Nanobody variants against a DUF2059 domain-containing protein

Our target is a DUF2059 domain-containing protein from Actinomycetes: MTQTLNAILLDPTRRPAVVTDLQTLVDQEVSDSGGVSGAVIKTGYATVKKVKPGIVTSAVDKMLPDFATALEPFYADYRASAGTDFGAYLSARPAEAANALLGVSDSRANGSSSEAIKKVYAKLRPQGQKNVEEALPRLGRLIDQHAKG

Our starting binder is this nanobody: EVQLVESGGGLVQAGGSLRLFCAASGFDFDLSVMAWLRQAPGKRREWVADIDIDGNTNYADSVKDRFTISRDNAKNTVSLQMNSLKPEDTAIYFCARIPPEADEDFIFLFLPYIYWGQGTQVTVSS

In silico complex, binder last:
């Protein structure tokens, strides 16, 4: 019997914990960023949280339904494959998984009437893909944990 | 391409004043939240002040009532008036912008590209 990601992640009694765990995941990925690029990401993250309080939680909560939908094909195939680690499953196909998740943001950017948003988004998208690829192990484990109940 | 160029730093005695400037180009300045950050020797970069598109300002407790952030949208500049300077204000000061695109829809993609400049050194001697 296979539950969908929507059923697992968007259950009203479970969703607040999922959102909190996703915020923790973002904190952890930012904390693990290394080198000069990591210092830039950490400063930007800290600055945004000060300047726009609550923005990270709101962003995660707003995007969660679309992310769950984007990952449904991967989760369905994972469950059919007798796998035991969704993070490893996603990380074996990192570009496919990351591009599926970024498809949500792609659609929002493409639907914008602002040429400035489209240009900035196109410039930032490659780094966004790399950031999502690095988060796949934690994301898959987060999903596995909530799937167990 | 986004460019932020800070100027106006220098050496000043405690109790003195400095005015920092940031010249901005390559983005819709009118639609951006602008901020000043600083990094003291051996410390992490910290937020100092910000100003939104409507001119509303926020300040770190350590600089409140001594520093004033302002913006000139006609000249694409943001400035920081620093009064009653203390030795602990010694730092490299960075101008930063937070684009309106860094909203709930795009914040995770824009984190690496919340831009700041190369910085300007402020040294406050006793």
């Amino acid at each position: 019997m296979t539950q969908t990601l929507n059923a697992i992640l968007l259950d009203p009694t479970r969703r607040p914990a999922v959102v909190t765990d996703l915020q923790t995941l973002v904190d952890q990925e930012v904390s693990d960023s290394g080198g000069v690029s990591g210092a830039v990401i950490k400063t930007g993250y800290a600055t945004v949280k000060k300047v726009k309080p609550g923005i990270v939680t709101s962003a995660v909560d707003k995007m969660l339904p679309d992310f769950a939908t984007a990952l449904e094909p991967f989760y369905a195939d994972y469950r059919a494959s007798a796998g035991t680690d969704f993070g490893a499953y996603l990380s074996a196909r990192p570009a496919e998984a990351a591009n599926a998740l970024l498809g949500v943001s792609d659609s929002r950017a493409n639907g914008s009437s602002s040429e400035a948003i489209k240009k900035v988004y196109a410039k930032l998208r490659p780094q966004g893909q790399k950031n999502v690829e690095e988060a796949l192990p934690r994301l898959g484990r987060l999903i596995d944990q909530h799937a167990k109940g | 391409e986004v460019q932020l160029v800070e100027s106006g730093g220098g050496l000043v005695q405690a109790g003195g004043s400095l005015r920092l400037f940031c010249a901005a180009s390559g983005f819709d300045f009118d639609l951006s939240v602008m901020a000043w950050l600083r990094q003291a020797p051996g410390k992490r970069r910290e937020w100092v002040a910000d100003i939104d598109i409507d001119g509303n300002t926020n300040y770190a407790d350590s600089v409140k009532d001594r520093f004033t952030i302002s913006r000139d949208n006609a000249k694409n500049t943001v400035s920081l008036q620093m009064n009653s300077l203390k030795p602990e204000d010694t730092a490299i000061y960075f101008c930063a912008r937070i684009p309106p695109e860094a909203d709930e829809d795009f914040i995770f993609l824009f984190l690496p590209y919340i831009y700041w400049g190369q910085g300007t050194q402020v040294t406050v001697s006793s």

Every structure and every effect we discuss comes from a computer prediction of the interface, and none is measured.

We begin with A102I/L111A in the binder's CDR3, numbering each chain sequentially. Ala102 makes a backbone hydrogen bond to target Lys52, and Leu111 rests on target Tyr45 and Val48. Probably, the pair leaves the binder holding the target less tightly, so the start remains our reference, the best design so far. The variant cannot be placed reliably on the target, and we cannot tell which substitution is responsible.

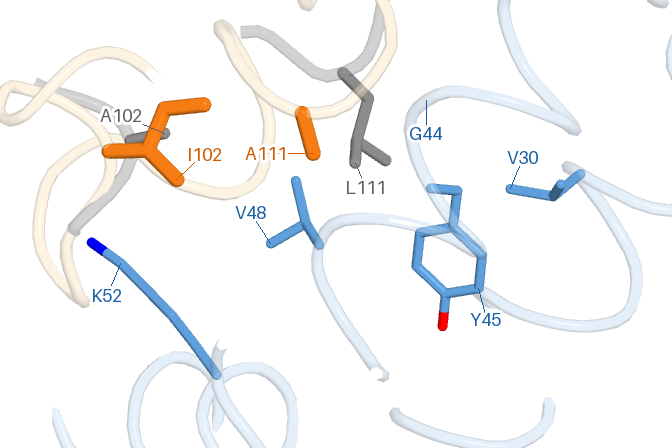
A102I/L111A beside target Tyr45, Val48 and Lys52, with old side chains gray, new ones orange and target residues blue. These views use one predicted model apiece and draw its polar contacts as dashes; some don't hold up in repeat predictions, and the text doesn't count them.

Step two is I114H, further along CDR3, where the isoleucine lies against target Gly44 and Val48. The variant's affinity is estimated to be lower than that of the reference. We have no dependable structure, but a polar ring may be a poor match for this nonpolar stretch of helix.

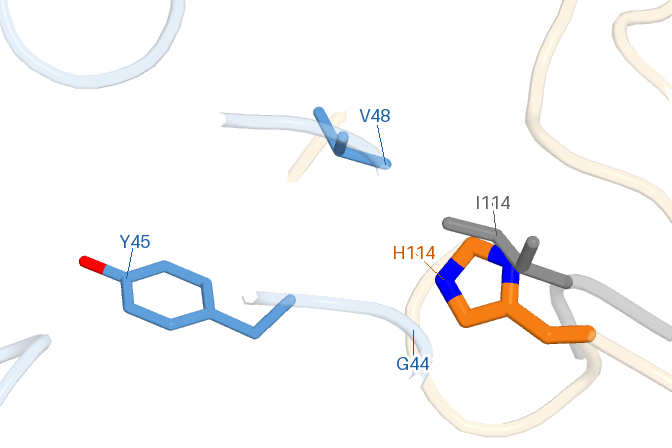
I114H beside target Gly44, Tyr45 and Val48.

Next comes E101L, at a CDR3 glutamate that touches target Ile117. Following this substitution, the target is predicted to be bound worse than by the reference. Leucine might seem a natural partner for isoleucine, but the variant's placement is uncertain, so contacts cannot explain the result.

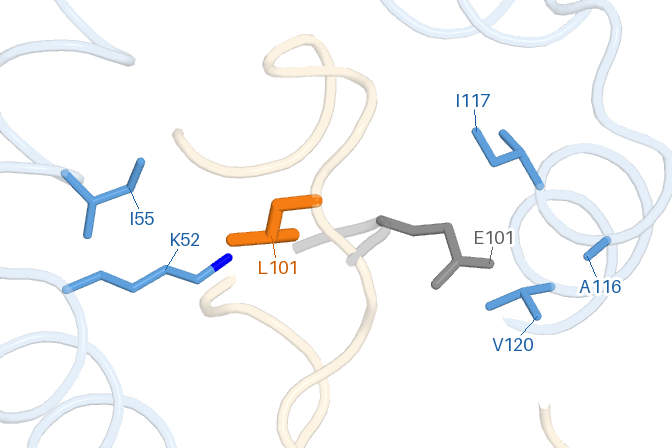
E101L laid onto the reference's pose, near target Lys52, Ile117 and Val120.

Step four, F106W/Y115R, changes two CDR3 aromatics. Phe106 sits against target Arg108, Ala109 and Ile117, while Tyr115 has no consistent partner. Owing to the pair, the modelled complex weakens, and we keep neither. No clear binding arrangement emerges. Tryptophan may be too large for the site, though the new charge could also be the cause.

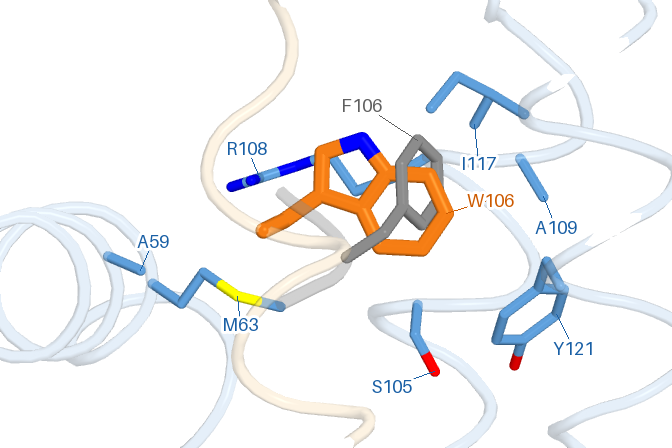
F106W among target Arg108, Ala109, Ile117 and Tyr121.

Now take A102L alone, at the alanine whose backbone bonds to target Lys52. In the prediction, it leaves the binder gripping far more tightly, and this variant becomes the reference.

Leu102 keeps the hydrogen bond and reaches target Val48, so covering more nonpolar surface is a likely reason. The wider interface shifts too. Binder Leu31, in CDR1, now meets target Ala116 and Lys119, and binder Pro100 also meets Ala116. Meanwhile, binder Asp50 and Ile98 leave target Val51, and binder Ile114 leaves Val48.

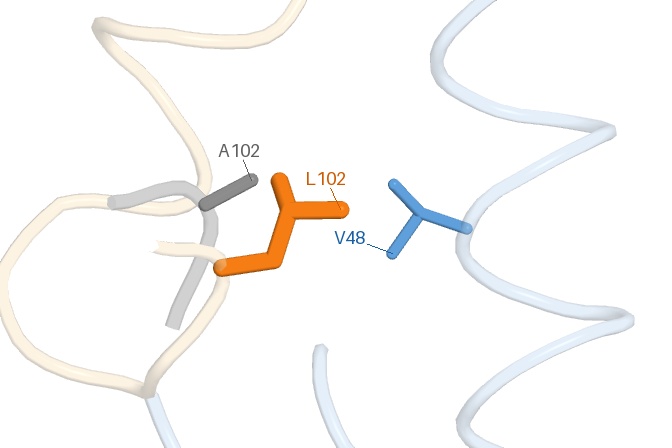
A102L next to target Val48.

Step six is P100Y/D105Y, again in CDR3. Pro100 lies against target Ala116, Ile117 and Val120, and Asp105 forms salt bridges with target Lys62 and Arg108. The estimated affinity is far below that of the reference. Tyr100 finds no lasting contact, while Tyr105 leans on target Met63, Val104 and Arg108 without the salt bridges. Losing either the proline's compact fit or the charge pairing could account for this.

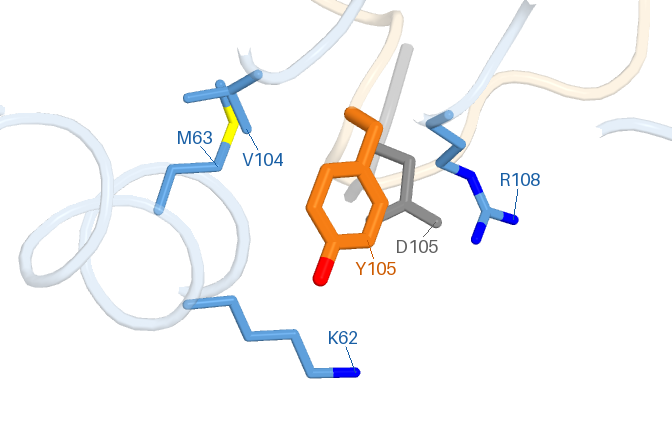
D105Y among target Lys62, Met63, Val104 and Arg108.

With I107V/L109V, we shorten two CDR3 side chains. Ile107 touches target Val48, and Leu109 touches target Tyr121 and Leu124. Following the change, the target is expected to be bound better, and both valines enter the reference.

They keep those partners, and Val107 adds target Ile55. Nearby, binder Asp103 gains a salt bridge with target Arg108, and binder Phe106 reaches target Ser105. Perhaps smaller side chains let the loop settle more closely, although we cannot credit either valine alone.

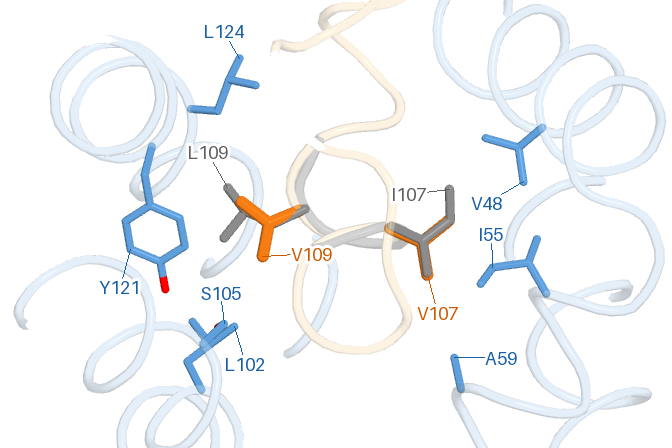
I107V/L109V with target Val48, Ile55, Tyr121 and Leu124.

Step eight, V109Y, puts a ring where valine meets target Tyr121 and Leu124. Owing to this substitution, the predicted complex weakens greatly, so valine stays. Tyr109 contacts target Leu102, Ser105 and Tyr121 but no longer Leu124, and the contacts just gained by binder Asp103 and Phe106 disappear. The ring probably displaces its neighbours, and a new salt bridge from binder Asp28 to target Lys123 does not appear to compensate.

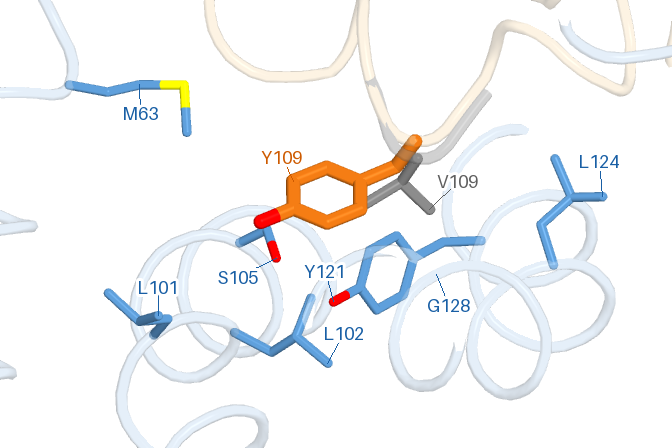
V109Y among target Leu102, Ser105, Tyr121 and Leu124.

We turn to P112L, at a CDR3 proline that only grazes target Val40, Ile41, Leu124 and Gln127. The substitution is predicted to leave the binder attached much less tightly. Yet leucine makes fuller contact with Ile41, Leu124 and Gln127. Elsewhere, binder Leu31 loses target Lys119, and binder Glu104 loses target Ile55. Proline restricts the backbone, so its value may lie in shaping the loop more than in touching the target.

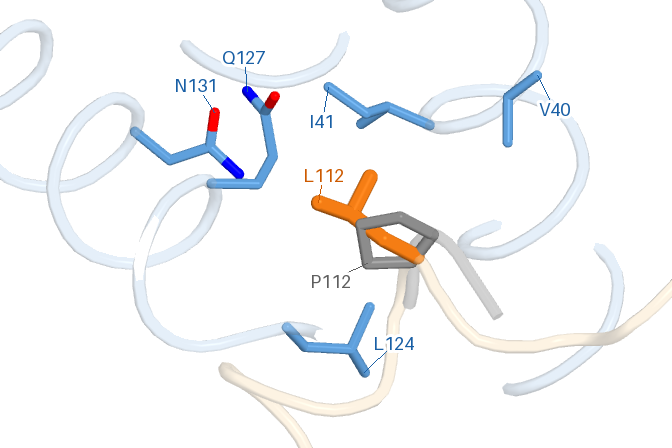
P112L near target Val40, Ile41, Leu124 and Gln127.

Step ten, L111F/P112N, changes the same lightly touching proline along with the leucine on target Tyr45 and Val48. The computed affinity is lower than the reference's. Phe111 contacts target Ile41, Gly44 and Tyr45 but gives up Val48, and Asn112 merely skims the surface. Binder Phe106 also loses target Ser105. The cost could come from the ring's different fit or from a looser backbone.

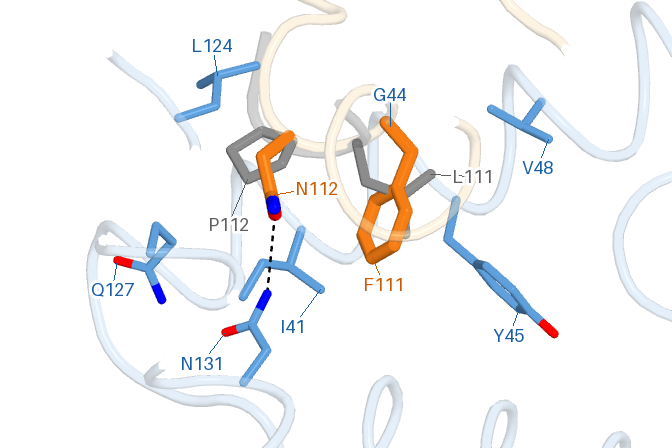
L111F/P112N with target Ile41, Gly44, Tyr45, Val48 and Gln127.

Y113F removes just a hydroxyl from the CDR3 tyrosine lying on target Val120 and Leu124. Following this substitution, the target is predicted to be bound far worse than by the reference. There is no trustworthy structure for the variant, and the tyrosine shows no hydrogen bond to the target, so the contacts leave this large effect unexplained.

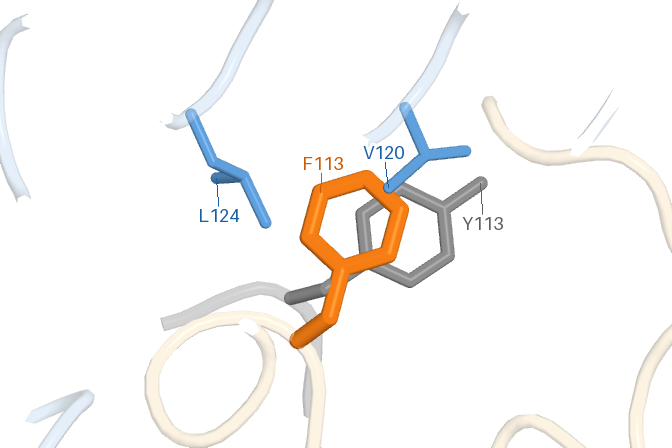
Y113F beside target Val120 and Leu124.

Step twelve is P112F, back at the proline that brushes target Ile41 and its neighbours. With this substitution, the modelled complex weakens sharply, and the binder's position is unresolved. Taken with the leucine and asparagine variants, this suggests that the loop depends on proline's small, rigid ring.

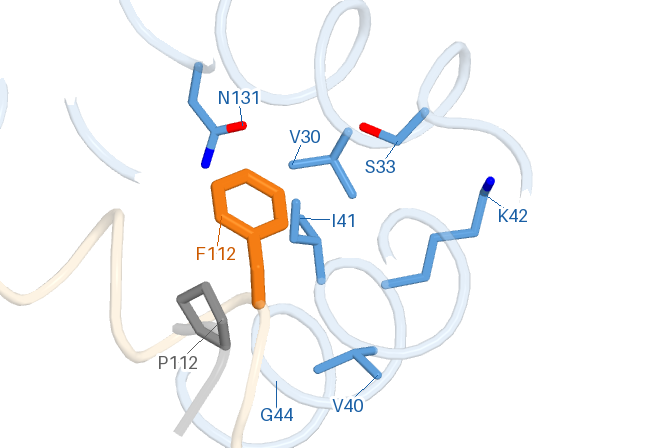
P112F laid onto the reference's pose, near target Val40, Ile41 and Gly44.

In V109L/L111A, we restore leucine beside target Tyr121 and Leu124, and trim the side chain resting on target Tyr45 and Val48. Probably, this leaves the binder less tightly bound than the reference. Leu109 keeps its partners and adds target Arg125, but Ala111 hardly reaches its helix, and binder Ile114 loses target Gly44. Lost packing at position 111 would fit the first step too, though neither step isolates it.

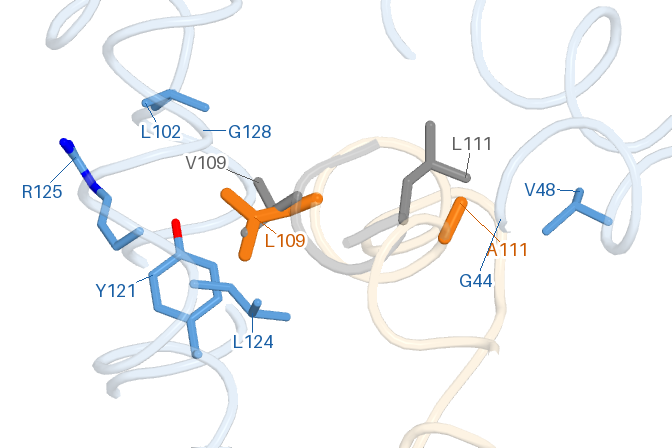
V109L/L111A with target Gly44, Val48, Tyr121, Leu124 and Arg125.

Step fourteen, E104L/D105W, replaces two CDR3 acids. Glu104 lies along target Ile55, Ser58, Ala59 and Lys62, hydrogen bonding to the serine, while Asp105 pairs with target Lys62 and Arg108. The variant's affinity is estimated to be far lower than that of the reference. We cannot place it with confidence, but neither new side chain can pair with a positive charge, which is a plausible reason.

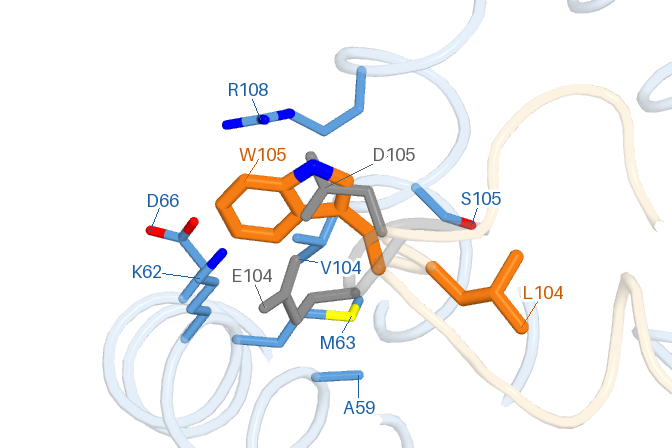
E104L/D105W near target Ala59, Lys62, Met63 and Arg108.

Next, Y113R puts a charge where the tyrosine covers target Val120 and Leu124. After this substitution, the target is expected to be bound much worse than by the reference. Without a reliable structure, we can only infer that flexible, charged arginine is a poor replacement on a nonpolar patch.

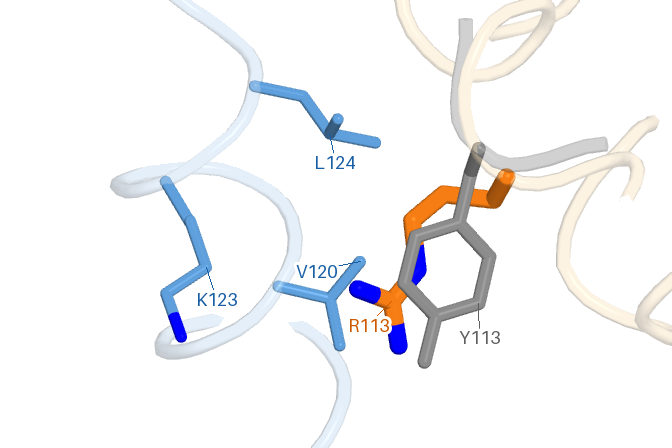
Y113R beside target Val120, Lys123 and Leu124.

Step sixteen is E101V/F110M, both in CDR3. Glu101 touches target Ile117, and Phe110 sits on target Val120, Tyr121 and Leu124. Owing to the pair, the predicted complex strengthens, and we carry both forward in the reference.

The new residues have the same partners as the old, so the contacts offer no direct explanation. Flexible methionine may fit the helix more comfortably, or compact valine may suit Ile117. Recall that leucine at binder position 101 is unfavourable in step three, so simply removing the charge is unlikely to be the whole story.

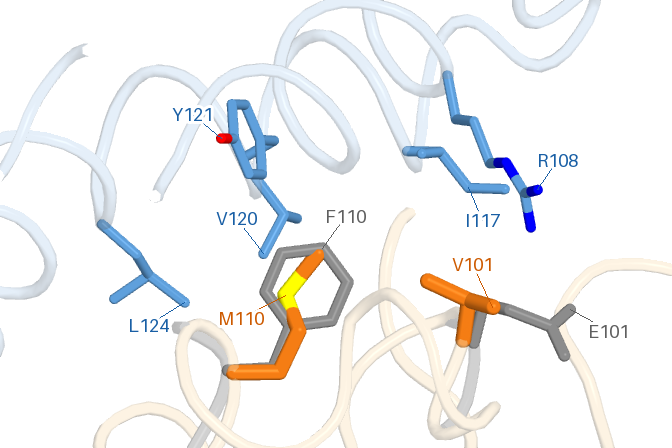
E101V/F110M with target Ile117, Val120, Tyr121 and Leu124.

On this new background we repeat Y113F, with the tyrosine still against target Val120 and Leu124. The substitution probably leaves the binder holding less tightly. This time we can see the phenylalanine, and it keeps both partners. The hydroxyl seems to contribute something these contacts do not show, perhaps support for the loop's own shape.

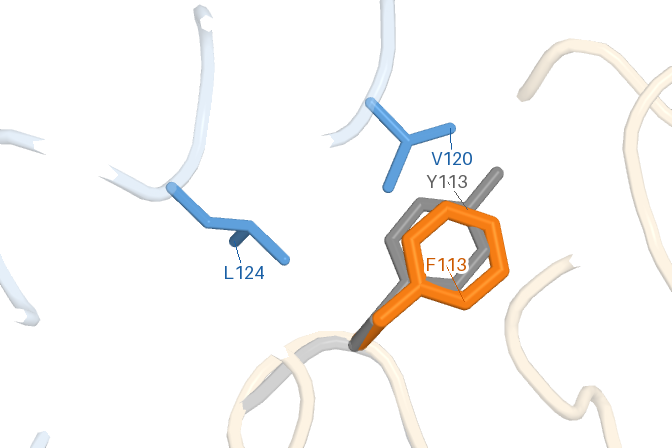
Y113F next to target Val120 and Leu124.

Step eighteen is V101W/E104W. Val101 touches target Ile117, and Glu104 runs along the target helix from Ile55 to Lys62, hydrogen bonding to Ser58. The estimated affinity falls far below the reference's, and neither substitution is kept.

Trp101 still touches Ile117, but Trp104 shifts to target Ala59, Lys62, Met63 and Arg108, without the hydrogen bond. Binder Asp105 also loses its salt bridge to Lys62. Disruption of this polar cluster is a likely cause, though bulk at position 101 may contribute.

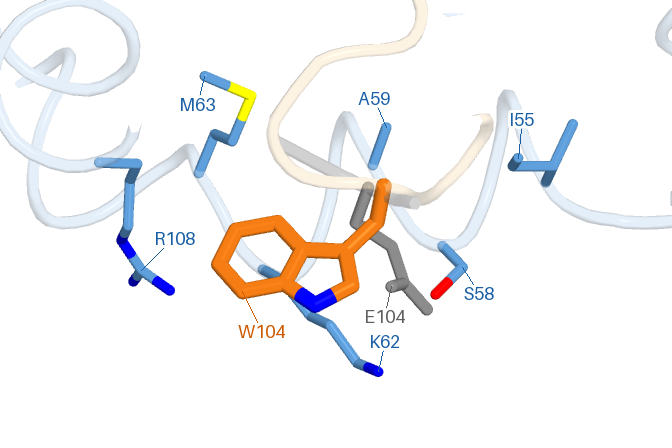
E104W among target Ile55, Ser58, Lys62, Met63 and Arg108.

The best design overall is therefore that of step sixteen, carrying E101V/A102L/I107V/L109V/F110M, and it is predicted to bind far better than the start.

Here is its sequence: EVQLVESGGGLVQAGGSLRLFCAASGFDFDLSVMAWLRQAPGKRREWVADIDIDGNTNYADSVKDRFTISRDNAKNTVSLQMNSLKPEDTAIYFCARIPPVLDEDFVFVMLPYIYWGQGTQVTVSS

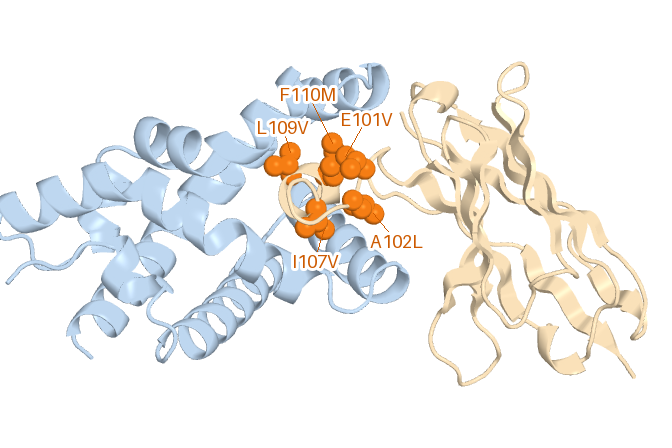
The whole final complex, with the target pale blue, the binder pale orange and side chains that differ from the start as orange spheres.

So what does this target want from a binder? The predictions favor a largely nonpolar CDR3 spread across its helices. The clearest single gain is binder Leu102, which reaches target Val48 while keeping its backbone bond to Lys52. Valines at binder positions 107 and 109 are favored as a pair, as are Val101 and Met110. The results also support keeping binder Phe106, Leu111 and Ile114 for packing, Pro112 probably for shape, and Tyr113 with its hydroxyl. Binder Phe108 sits among target Val26, Val56, Ala59 and Val60, although no step tests it.

Alongside that packing, the predictions favor acids at binder positions 104 and 105, facing target Ser58, Lys62 and Arg108. They disfavor variants that trade those acids for large hydrophobic residues, put tyrosine at 109, replace the proline at 112, or bring arginine to 113 or histidine to 114. Beyond the leucine at 102, extra bulk generally goes with weaker predicted binding.